Side-chain substitutions in an antibody Fv modelled against a DUF4258 protein

The starting design was an antibody Fv set against strands, loops and a short helical stretch of a DUF4258 domain-containing protein from Propionibacteriaceae. All structures and binding outcomes here came from computation, and none was measured.

Target sequence: MKLKLTQAARKHRIGAARIAHVVSTSQPTVGVRPSGEPEYYWIGGDDRGLELEIVGVLVQTDGEPTMLIIHAMPTALRRK

Starting Fv: VH: QVQLQESGPGLVAPSQSLSITCTVSGFLLANSVINWVRQPPGKGLEWLGMITINGIAKYNSALKSRLSISKDNSKSQVFLKMNSLHTDDTARYYCARSIDEILQYWGQGTTLTVSS VL: DIVLTQSPASLSASVGETVTITCRASGNIKLALAWYQQKQGKSPQLLVYYVDLLEDGVPSRFSGSGSGTQYSLKINSLQPEDFGSYYCQHGYNLPLTFGGGTKLEIK

Here is the predicted structure of the unmutated complex.
């Protein structure tokens, strides 16, 4: 599975490796968008032990699934 | 391998109804959002509506009173119906699969001419 | 409904030139902006989504930028195969709407 980061996901300058770690090591909560499409939520520690919140959607291109990361930030910033 | 193909009547008189079928293959319709888009000759693209994964249709408000979108997952088909046709409805009609409101795969389109 | 105003409506350019097409939204679309290429007689094809992400197989000479209500598509080192029409489209809310299109003619 490929990861791609939107401009919105890059807003807090969290690197792709940190996001990949959370995605690969945490179980997502699955929401439903108005279209009926699934939306994936992770809250978990990155490779430094810092807690991130991440939102993604699956996009399929040329038969290879891609998780498109549309939001990523430290949970500490959300609470403030 | 993802394919969408539209088929429709080609020529229709004003005040009659349009019915176009989108047949899909290479993916499960039951897990997909399908949109309808039209393009009048020499002009731009207009979104008509979509059908959600759960079979709920959503419409462009300008055309909502005349449109009906439905599907049959077992046949891999999506249907567009438009009533009370005008000559302004002359266009190429496309079905397109979207992911997160991004129209990633398009059919070839079918031309509708509304003329007396 | 969000209206996308695309400019220019048409342009001509030579091979090797750089061109920029703009798309202005009547309200904030929160980066939910895609670009499509349509060659004469063909269906639209996705080029760019979420402002600046290229669809697989799209050459790196295409790039997107923007935020809020102002967005652009840039084509560096224009090639003969880039001839056709270009449309922006927002996916922020319903209805989905498209820009009026830009017809690119290669000299």
């Amino acid at each position: 599975m490929k990861l791609k980061l939107t401009q919105a996901a890059r807003k807090h300058r969290i690197g792709a490796a940190r996001i990949a770690h959370v995605v690969s090591t945490s179980q997502p909560t699955v929401g439903v968008r108005p279209s009926g499409e699934p939306e994936y939520y992770w809250i978990g520690g990155d490779d430094r032990g810092l807690e991130l919140e991440i939102v993604g959607v699956l996009v399929q291109t040329d038969g290879e699934p891609t998780m498109l990361i549309i939001h990523a930030m430290p949970t500490a910033l959300r609470r403030k | 391998q993802v394919q969408l193909q539209e088929s429709g009547p080609g020529l229709v008189a004003p005040s009659q109804s349009l019915s176009i079928t989108c047949t899909v293959s290479g993916f499960l319709l039951a897990n997909s959002v399908i949109n309808w888009v039209r393009q009048p000759p020499g002009k731009g693209l207009e979104w008509l509506g979509m059908i959600t994964i759960n079979g709920i249709a959503k419409y462009n408000s300008a055309l909502k009173s005349r449109l009906s979108i439905s599907k049959d997952n077992s046949k891999s088909q999506v249907f567009l119906k438009m009533n009370s046709l005008h000559t302004d409805d002359t266009a190429r009609y496309y079905c397109a699969r979207s992911i997160d409101e991004i129209l990633q795969y398009w059919g070839q389109g079918t031309t509708l001419t509304v003329s007396s | 409904d969000i209206v996308l105003t695309q400019s220019p409506a048409s342009l001509s350019a030579s091979v090797g030139e750089t061109v920029t097409i703009t798309c202005r939204a009547s309200g904030n679309i929160k980066l939910a902006l895609a670009w499509y290429q349509q060659k004469q007689g063909k269906s639209p094809q996705l080029l760019v989504y979420y402002v600046d992400l290229l669809e697989d197989g799209v050459p790196s000479r295409f790039s997107g930028s923007g935020s809020g209500t102002q967005y652009s598509l840039k084509i560096n080192s224009l090639q003969p195969e880039d001839f056709g029409s270009y449309y922006c489209q927002h996916g922020y809310n319903l209805p989905l709407t498209f820009g009026g299109g830009t017809k690119l003619e290669i000299k």

Binder residues carry the prefix HC (heavy chain) or LC (light chain), and unprefixed residues belong to the target. Numbering is sequential along each chain, not by an antibody scheme.

HC CDR-H1 and CDR-H2 met S35, G36 and E37, while CDR-H3 reached R33, E37, V57, V59 and Q60. The LC, mainly through CDR-L2, covered K4 to A8, L68 and I70, and formed salt bridges with K2, K4 and R10. Each design was made from and compared with the best so far, called the reference.

Design 1. The substitutions were HC D100H and LC L53F. In CDR-H3 the aspartate had paired with R33, touched V57 and bonded through its backbone to E37; the CDR-L2 leucine had rested on L5 and T6. Predicted binding was stronger, and this design became the reference. Histidine kept the backbone bond, spread across R33, E37, P38, V57 and L58, and hydrogen-bonded to the L58 backbone, while phenylalanine added K4 and L68. Broader packing by either ring may have helped.

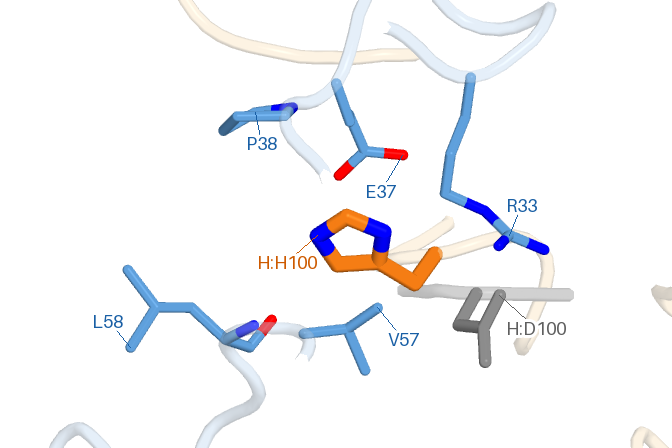
HC D100H, with the old side chain in gray, the new one in orange, and target R33, E37, P38, V57 and L58 in blue. Only one of the repeated predictions is pictured each time, with dashes for its possible hydrogen bonds; the discussion ignores those that don't recur across predictions.

Design 2. LC F53H replaced the ring lying on K4, L5, T6 and L68, and LC Y92P replaced a CDR-L3 tyrosine with no consistent contact. The pair was predicted to impair binding. Histidine retained only K4, and proline merely grazed R33 and P34. A polar ring may have suited this patch poorly, or proline may have strained its loop.

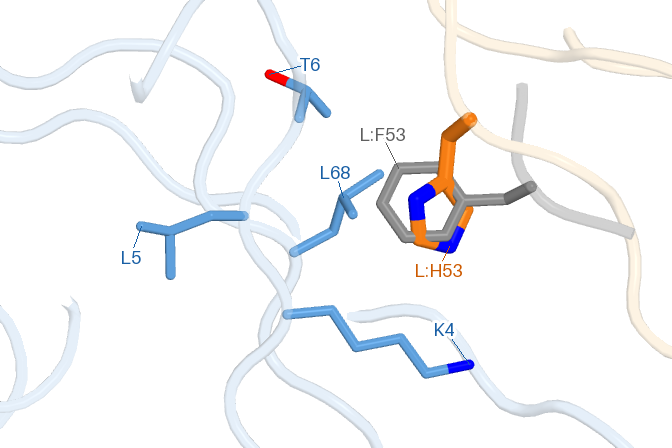
LC F53H beside target K4, L5, T6 and L68.

Design 3. HC N31K altered a CDR-H1 residue that made no lasting contact, and HC H100D removed the ring spanning R33 to L58. This design underperformed in silico. Aspartate regained the R33 salt bridge but gave up P38 and L58, while lysine found no partner. The smaller footprint may have mattered in this setting, although the lysine could also have been responsible.

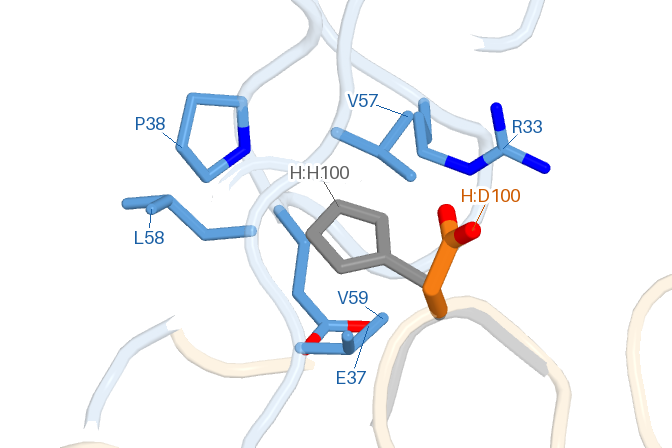
HC H100D with target R33, E37, P38 and V57 to V59.

Design 4. LC L31E replaced a CDR-L1 leucine resting on A8, and LC F53L withdrew the ring from K4, L5, T6 and L68. The combination was predicted to boost binding, and both substitutions were carried forward. Glutamate hydrogen-bonded to Q7 and the A8 backbone, leucine kept T6, and HC H100 gained a bond to R33. A carboxylate can accept bonds from exposed amide groups at a helix start, which plausibly explained the gain, though it was not tested alone.

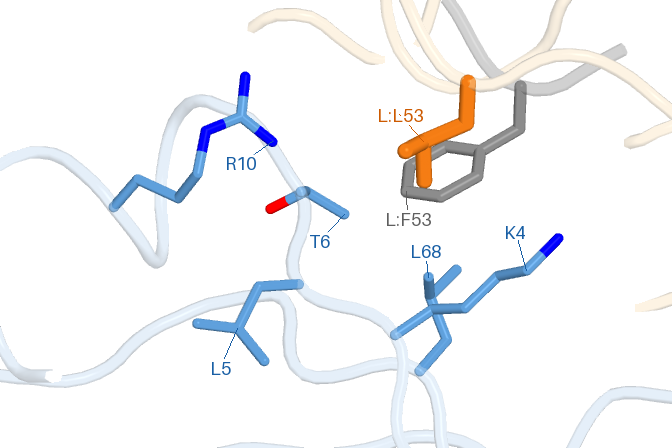
LC F53L near target K4, L5, T6, R10 and L68.

Design 5. This design combined HC N54Q, HC H100Y and LC V51Q. The asparagine had brushed G36 and the valine Q7, while the histidine had engaged R33, E37 and V57. The set was computed to be unfavorable. Tyrosine covered more surface, bonding to the P38 backbone, and HC Q54 bonded to the G36 backbone. However, the bonds from HC H100 to R33 and LC E31 to Q7 disappeared, and the added packing apparently did not compensate.

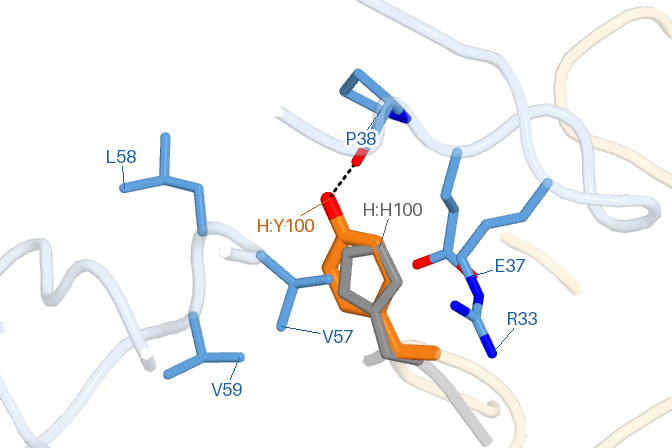
HC H100Y against target R33, E37, P38 and V57 to V59.

Design 6. HC K58L changed a CDR-H2 lysine at the edge of P34, and HC Q104G removed a CDR-H3 glutamine bonded to the Q60 backbone. Predicted binding was essentially unchanged, and the reference was kept. Leucine remained marginal and glycine made no stable contact, suggesting that the Q60 bond was dispensable.

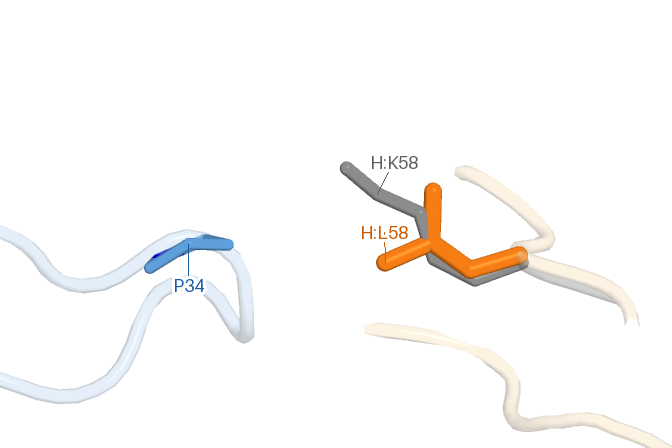
HC K58L next to target P34.

Design 7. The substitutions were HC N31S, HC E101L and LC D52N. The asparagine had no regular partner, the CDR-H3 glutamate had paired with R33 while lying close to E37, and the CDR-L2 aspartate had paired with R10. This design outperformed in silico and became the reference. Both salt bridges were gone: leucine only skimmed R33, S35 and E37, the new asparagine brushed Q7, and serine remained free. HC K58 gained a bond to the P34 backbone. Relief of repulsion from E37 may have outweighed the lost ion pairs, but the substitutions were not separated.

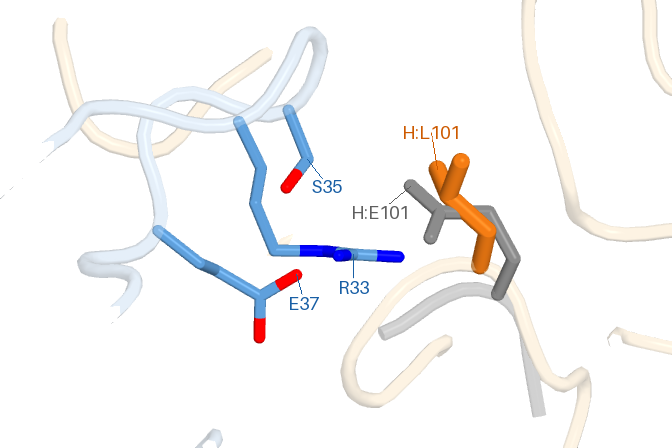
HC E101L among target R33, S35 and E37.

Design 8. LC Y49I and LC Y50R replaced neighboring tyrosines. The first, in the framework, had lightly touched K4, T61 and L68; the second, in CDR-L2, had packed against T6, L68 and I70. Predicted binding was much weaker. Isoleucine only grazed L68, and arginine kept T6 and I70 but lost L68. A flexible, charged chain was probably a poor replacement for an aromatic ring on this largely nonpolar surface.

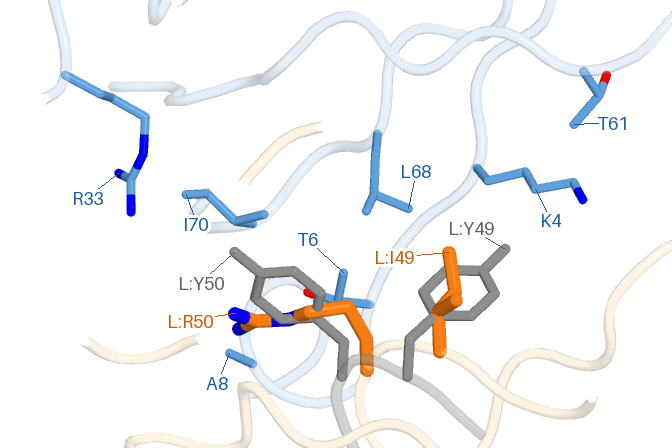
LC Y50R and LC Y49I with target K4, T6, T61, L68 and I70.

Design 9. HC L28S, HC N54D and HC H100D were introduced together. The leucine had no persistent contact, the asparagine had brushed G36, and the histidine had bonded to R33 and the E37 and L58 backbones. The design performed about as well in silico, so the reference stood. Serine and HC D54 stayed clear of the target. HC D100 formed the R33 salt bridge and kept E37 and V57, although several HC contacts with S35 lapsed. Unlike in design 3, aspartate appeared tolerable here, perhaps because the neighboring HC E101 charge was gone.

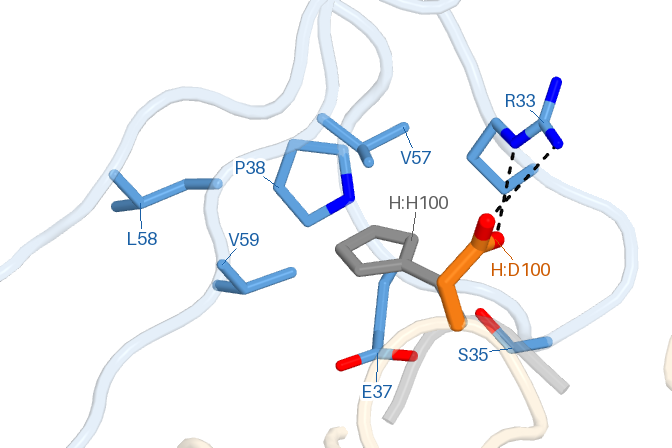
HC H100D with target R33, S35, E37, P38 and V57 to V59.

Design 10. In CDR-H2, HC T52A shortened a threonine resting on S35, and HC K58R replaced the lysine bonded to the P34 backbone. These substitutions were predicted to diminish binding. Alanine still touched S35, but arginine did not reproduce the bond. A looser hold on this target loop was a possible cause.

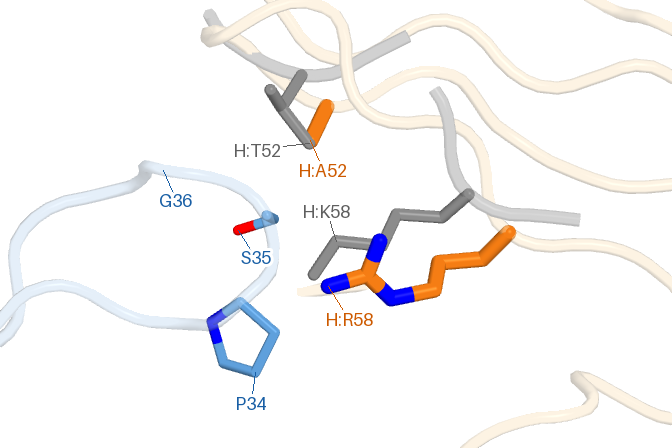
HC T52A and HC K58R along target P34, S35 and G36.

Design 11. LC E31P removed the glutamate bonded to Q7 and A8, and LC L53Q replaced the leucine on T6. The pair was computed to be strongly unfavorable. No reliable pose emerged, so new contacts could not be assigned. Proline could not have supplied the carboxylate's bonds, and glutamine was more polar than leucine; either might have undermined the LC side of the interface.

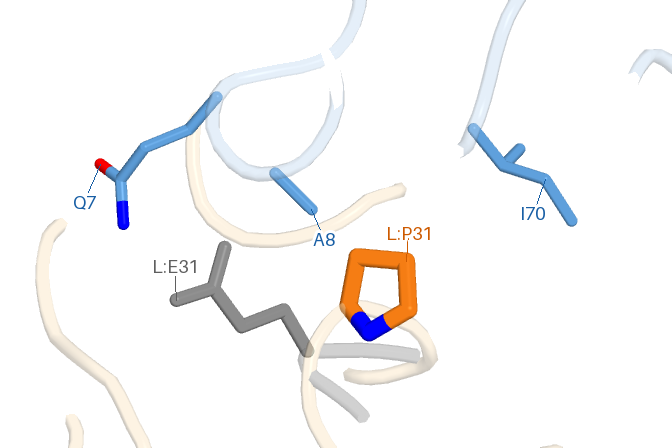
LC E31P, laid onto the earlier design's pose, near target Q7, A8 and I70.

Design 12. HC V33R enlarged the CDR-H1 valine on S35 and E37, and HC I99Y enlarged the CDR-H3 isoleucine on V59. This design underperformed by a wide margin in silico. Arginine paired with E37 and tyrosine touched V59 and Q60, but the pose shifted and HC M50, HC T52 and HC I53 all lost S35. The extra bulk probably displaced CDR-H2, at a cost the salt bridge could not repay.

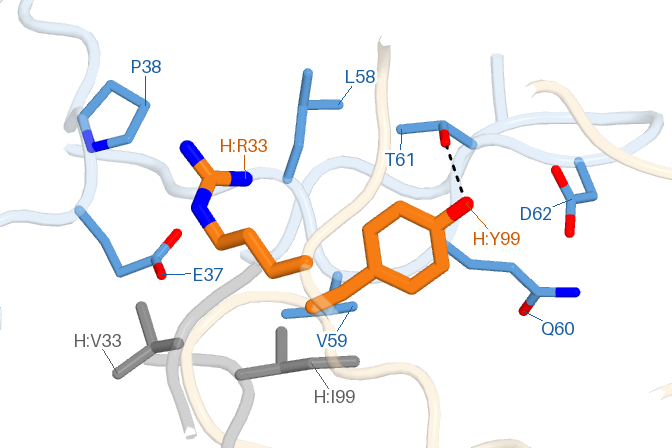
HC I99Y and HC V33R near target E37, V59 and Q60.

Design 13. LC Y49N, LC V51I and LC L94F changed, respectively, a tyrosine skimming K4, T61 and L68, a valine brushing Q7, and a CDR-L3 leucine packed on P34. Predicted binding was weaker. Asparagine fell out of contact, while the other replacements touched what their predecessors had. LC L53 lost T6 and HC K58 lost its P34 bond. The framework tyrosine may have supported CDR-L2, but the contacts identified no clear cause.

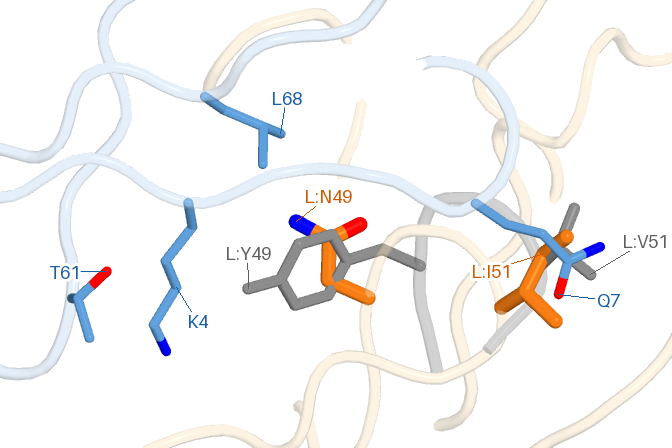
LC Y49N and LC V51I with target K4, Q7, T61 and L68.

Design 14. This design combined HC K58D, LC Y50G and LC N52G. The lysine had bonded to P34, the tyrosine had covered T6, L68 and I70, and the asparagine had grazed Q7. The set was predicted to impair binding severely. None of the replacements held a contact, and LC L94 left P34. Uncovering the nonpolar patch was the likeliest cost, and the glycines may also have loosened CDR-L2.

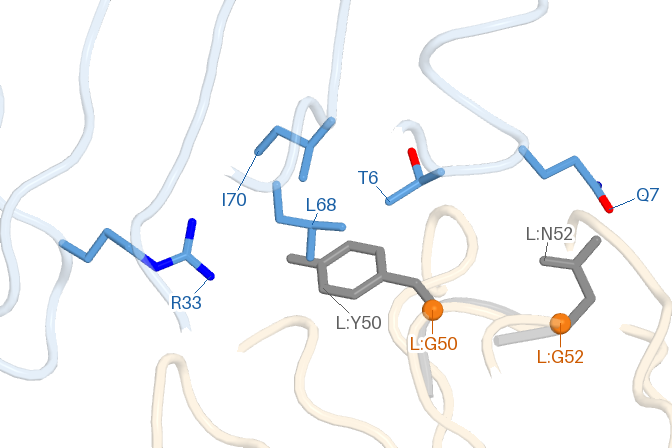
LC Y50G and LC N52G facing target T6, Q7, L68 and I70.

Design 15. The substitutions were HC T52S, HC I53T and LC Y50M. The threonine had touched S35, the isoleucine had packed on E37 with a backbone bond to S35, and the tyrosine had covered T6, L68 and I70. The result was computed to be unfavorable. Both HC positions kept S35, although HC T53 traded E37 for G36. Methionine reached only T6, suggesting that hydrophobicity without the ring's breadth was insufficient.

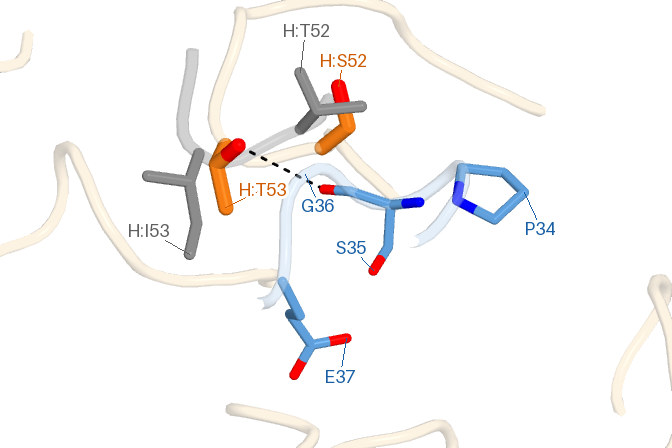
HC I53T and HC T52S beside target P34 to E37.

Design 16. HC I53N replaced the isoleucine engaging S35 and E37, and LC L53I changed the leucine on T6 to its isomer. The design underperformed in silico. The LC isoleucine kept T6, but asparagine disengaged, losing the backbone bond, and HC V33 and HC T52 also left S35. The branched side chain at HC position 53 may have held the backbone in place for that bond.

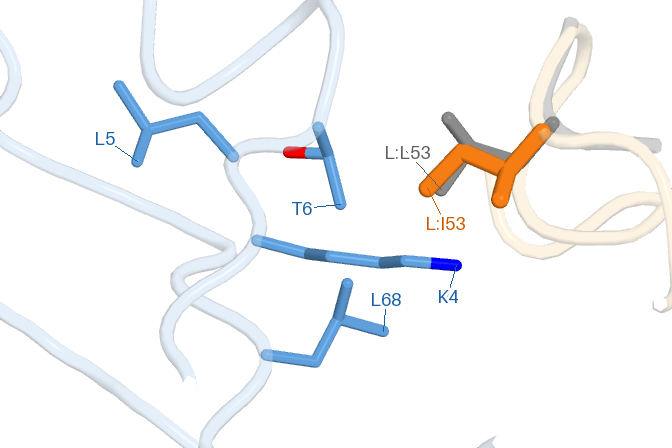
LC L53I near target K4, L5, T6 and L68.

Design 17. HC T52I altered the threonine on S35, and LC E31G removed the side chain bonded to Q7 and A8. The pair was predicted to diminish binding sharply. Isoleucine still touched S35, but glycine made no lasting contact, and both HC K58 and LC L94 lost P34. As in design 11, loss of the glutamate was a plausible cause, though isoleucine may also have disturbed the loop.

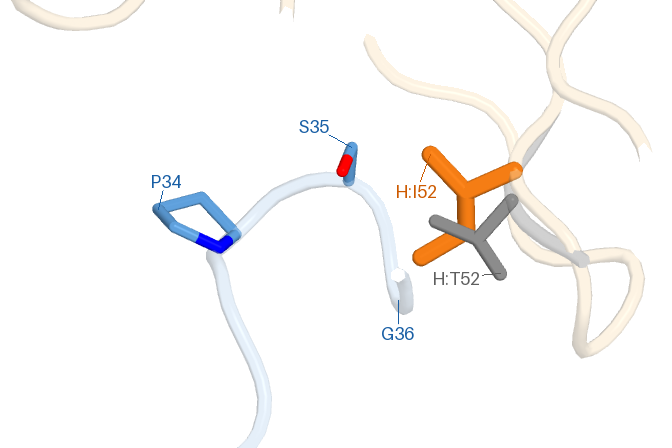
HC T52I against target P34, S35 and G36.

Design 18. HC H100V replaced the histidine engaging R33, E37, V57 and L58, and LC N52Y replaced the asparagine brushing Q7. Predicted binding was far weaker. Tyrosine packed on Q7 and bonded to R10 and the L5 backbone. Valine kept V57 and the E37 backbone bond but lost R33 and L58, and contacts with P34 and S35 thinned. Unlike histidine or aspartate, valine offered R33 no polar partner, which may have outweighed the tyrosine's additions.

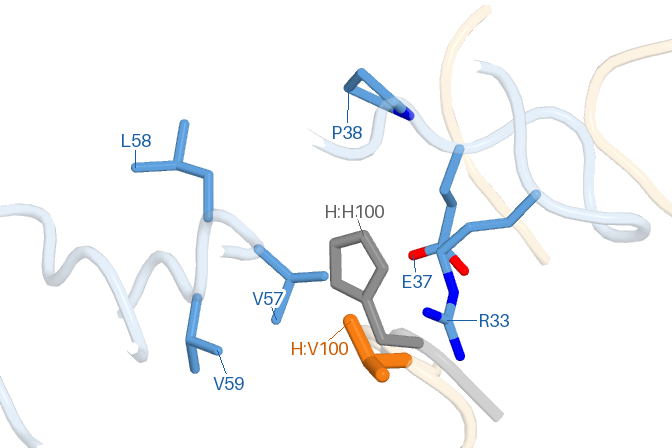
HC H100V with target R33, E37, P38 and V57 to V59.

The best design overall was design 7, which carried HC N31S, HC D100H, HC E101L, LC L31E and LC D52N. It greatly outperformed the starting design in silico, and its interface was modelled with confidence.

Final Fv: VH: QVQLQESGPGLVAPSQSLSITCTVSGFLLASSVINWVRQPPGKGLEWLGMITINGIAKYNSALKSRLSISKDNSKSQVFLKMNSLHTDDTARYYCARSIHLILQYWGQGTTLTVSS VL: DIVLTQSPASLSASVGETVTITCRASGNIKEALAWYQQKQGKSPQLLVYYVNLLEDGVPSRFSGSGSGTQYSLKINSLQPEDFGSYYCQHGYNLPLTFGGGTKLEIK

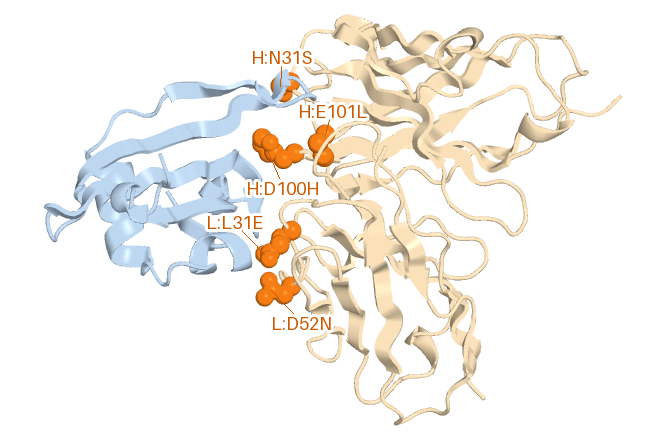
The final complex, with the target in pale blue, the binder in pale orange and side chains differing from the start as orange spheres.

Because substitutions were always made in groups, the preferences of single positions remained inferences. On the LC side, the predictions favored a hydrogen-bond acceptor such as LC E31 at Q7 and A8, the aromatic LC Y50 across T6, L68 and I70 with LC Y49 beside it, and a nonpolar residue such as LC L53 on T6. On the HC side, they favored a polar partner for R33 at position 100, histidine or in some settings aspartate, with neutral leucine next to it near E37. They also favored keeping HC V33, HC T52 and HC I53 around S35, including the backbone bond, and HC I99 on V59.

The predictions disfavored added bulk at HC positions 33 and 99, removal of the LC Y50 ring, and glycine or proline at LC position 31. Extra salt bridges and broader contact were no guarantee of stronger predicted binding, particularly when they came with the loss of the hold on S35 or the bonds at Q7 and R33.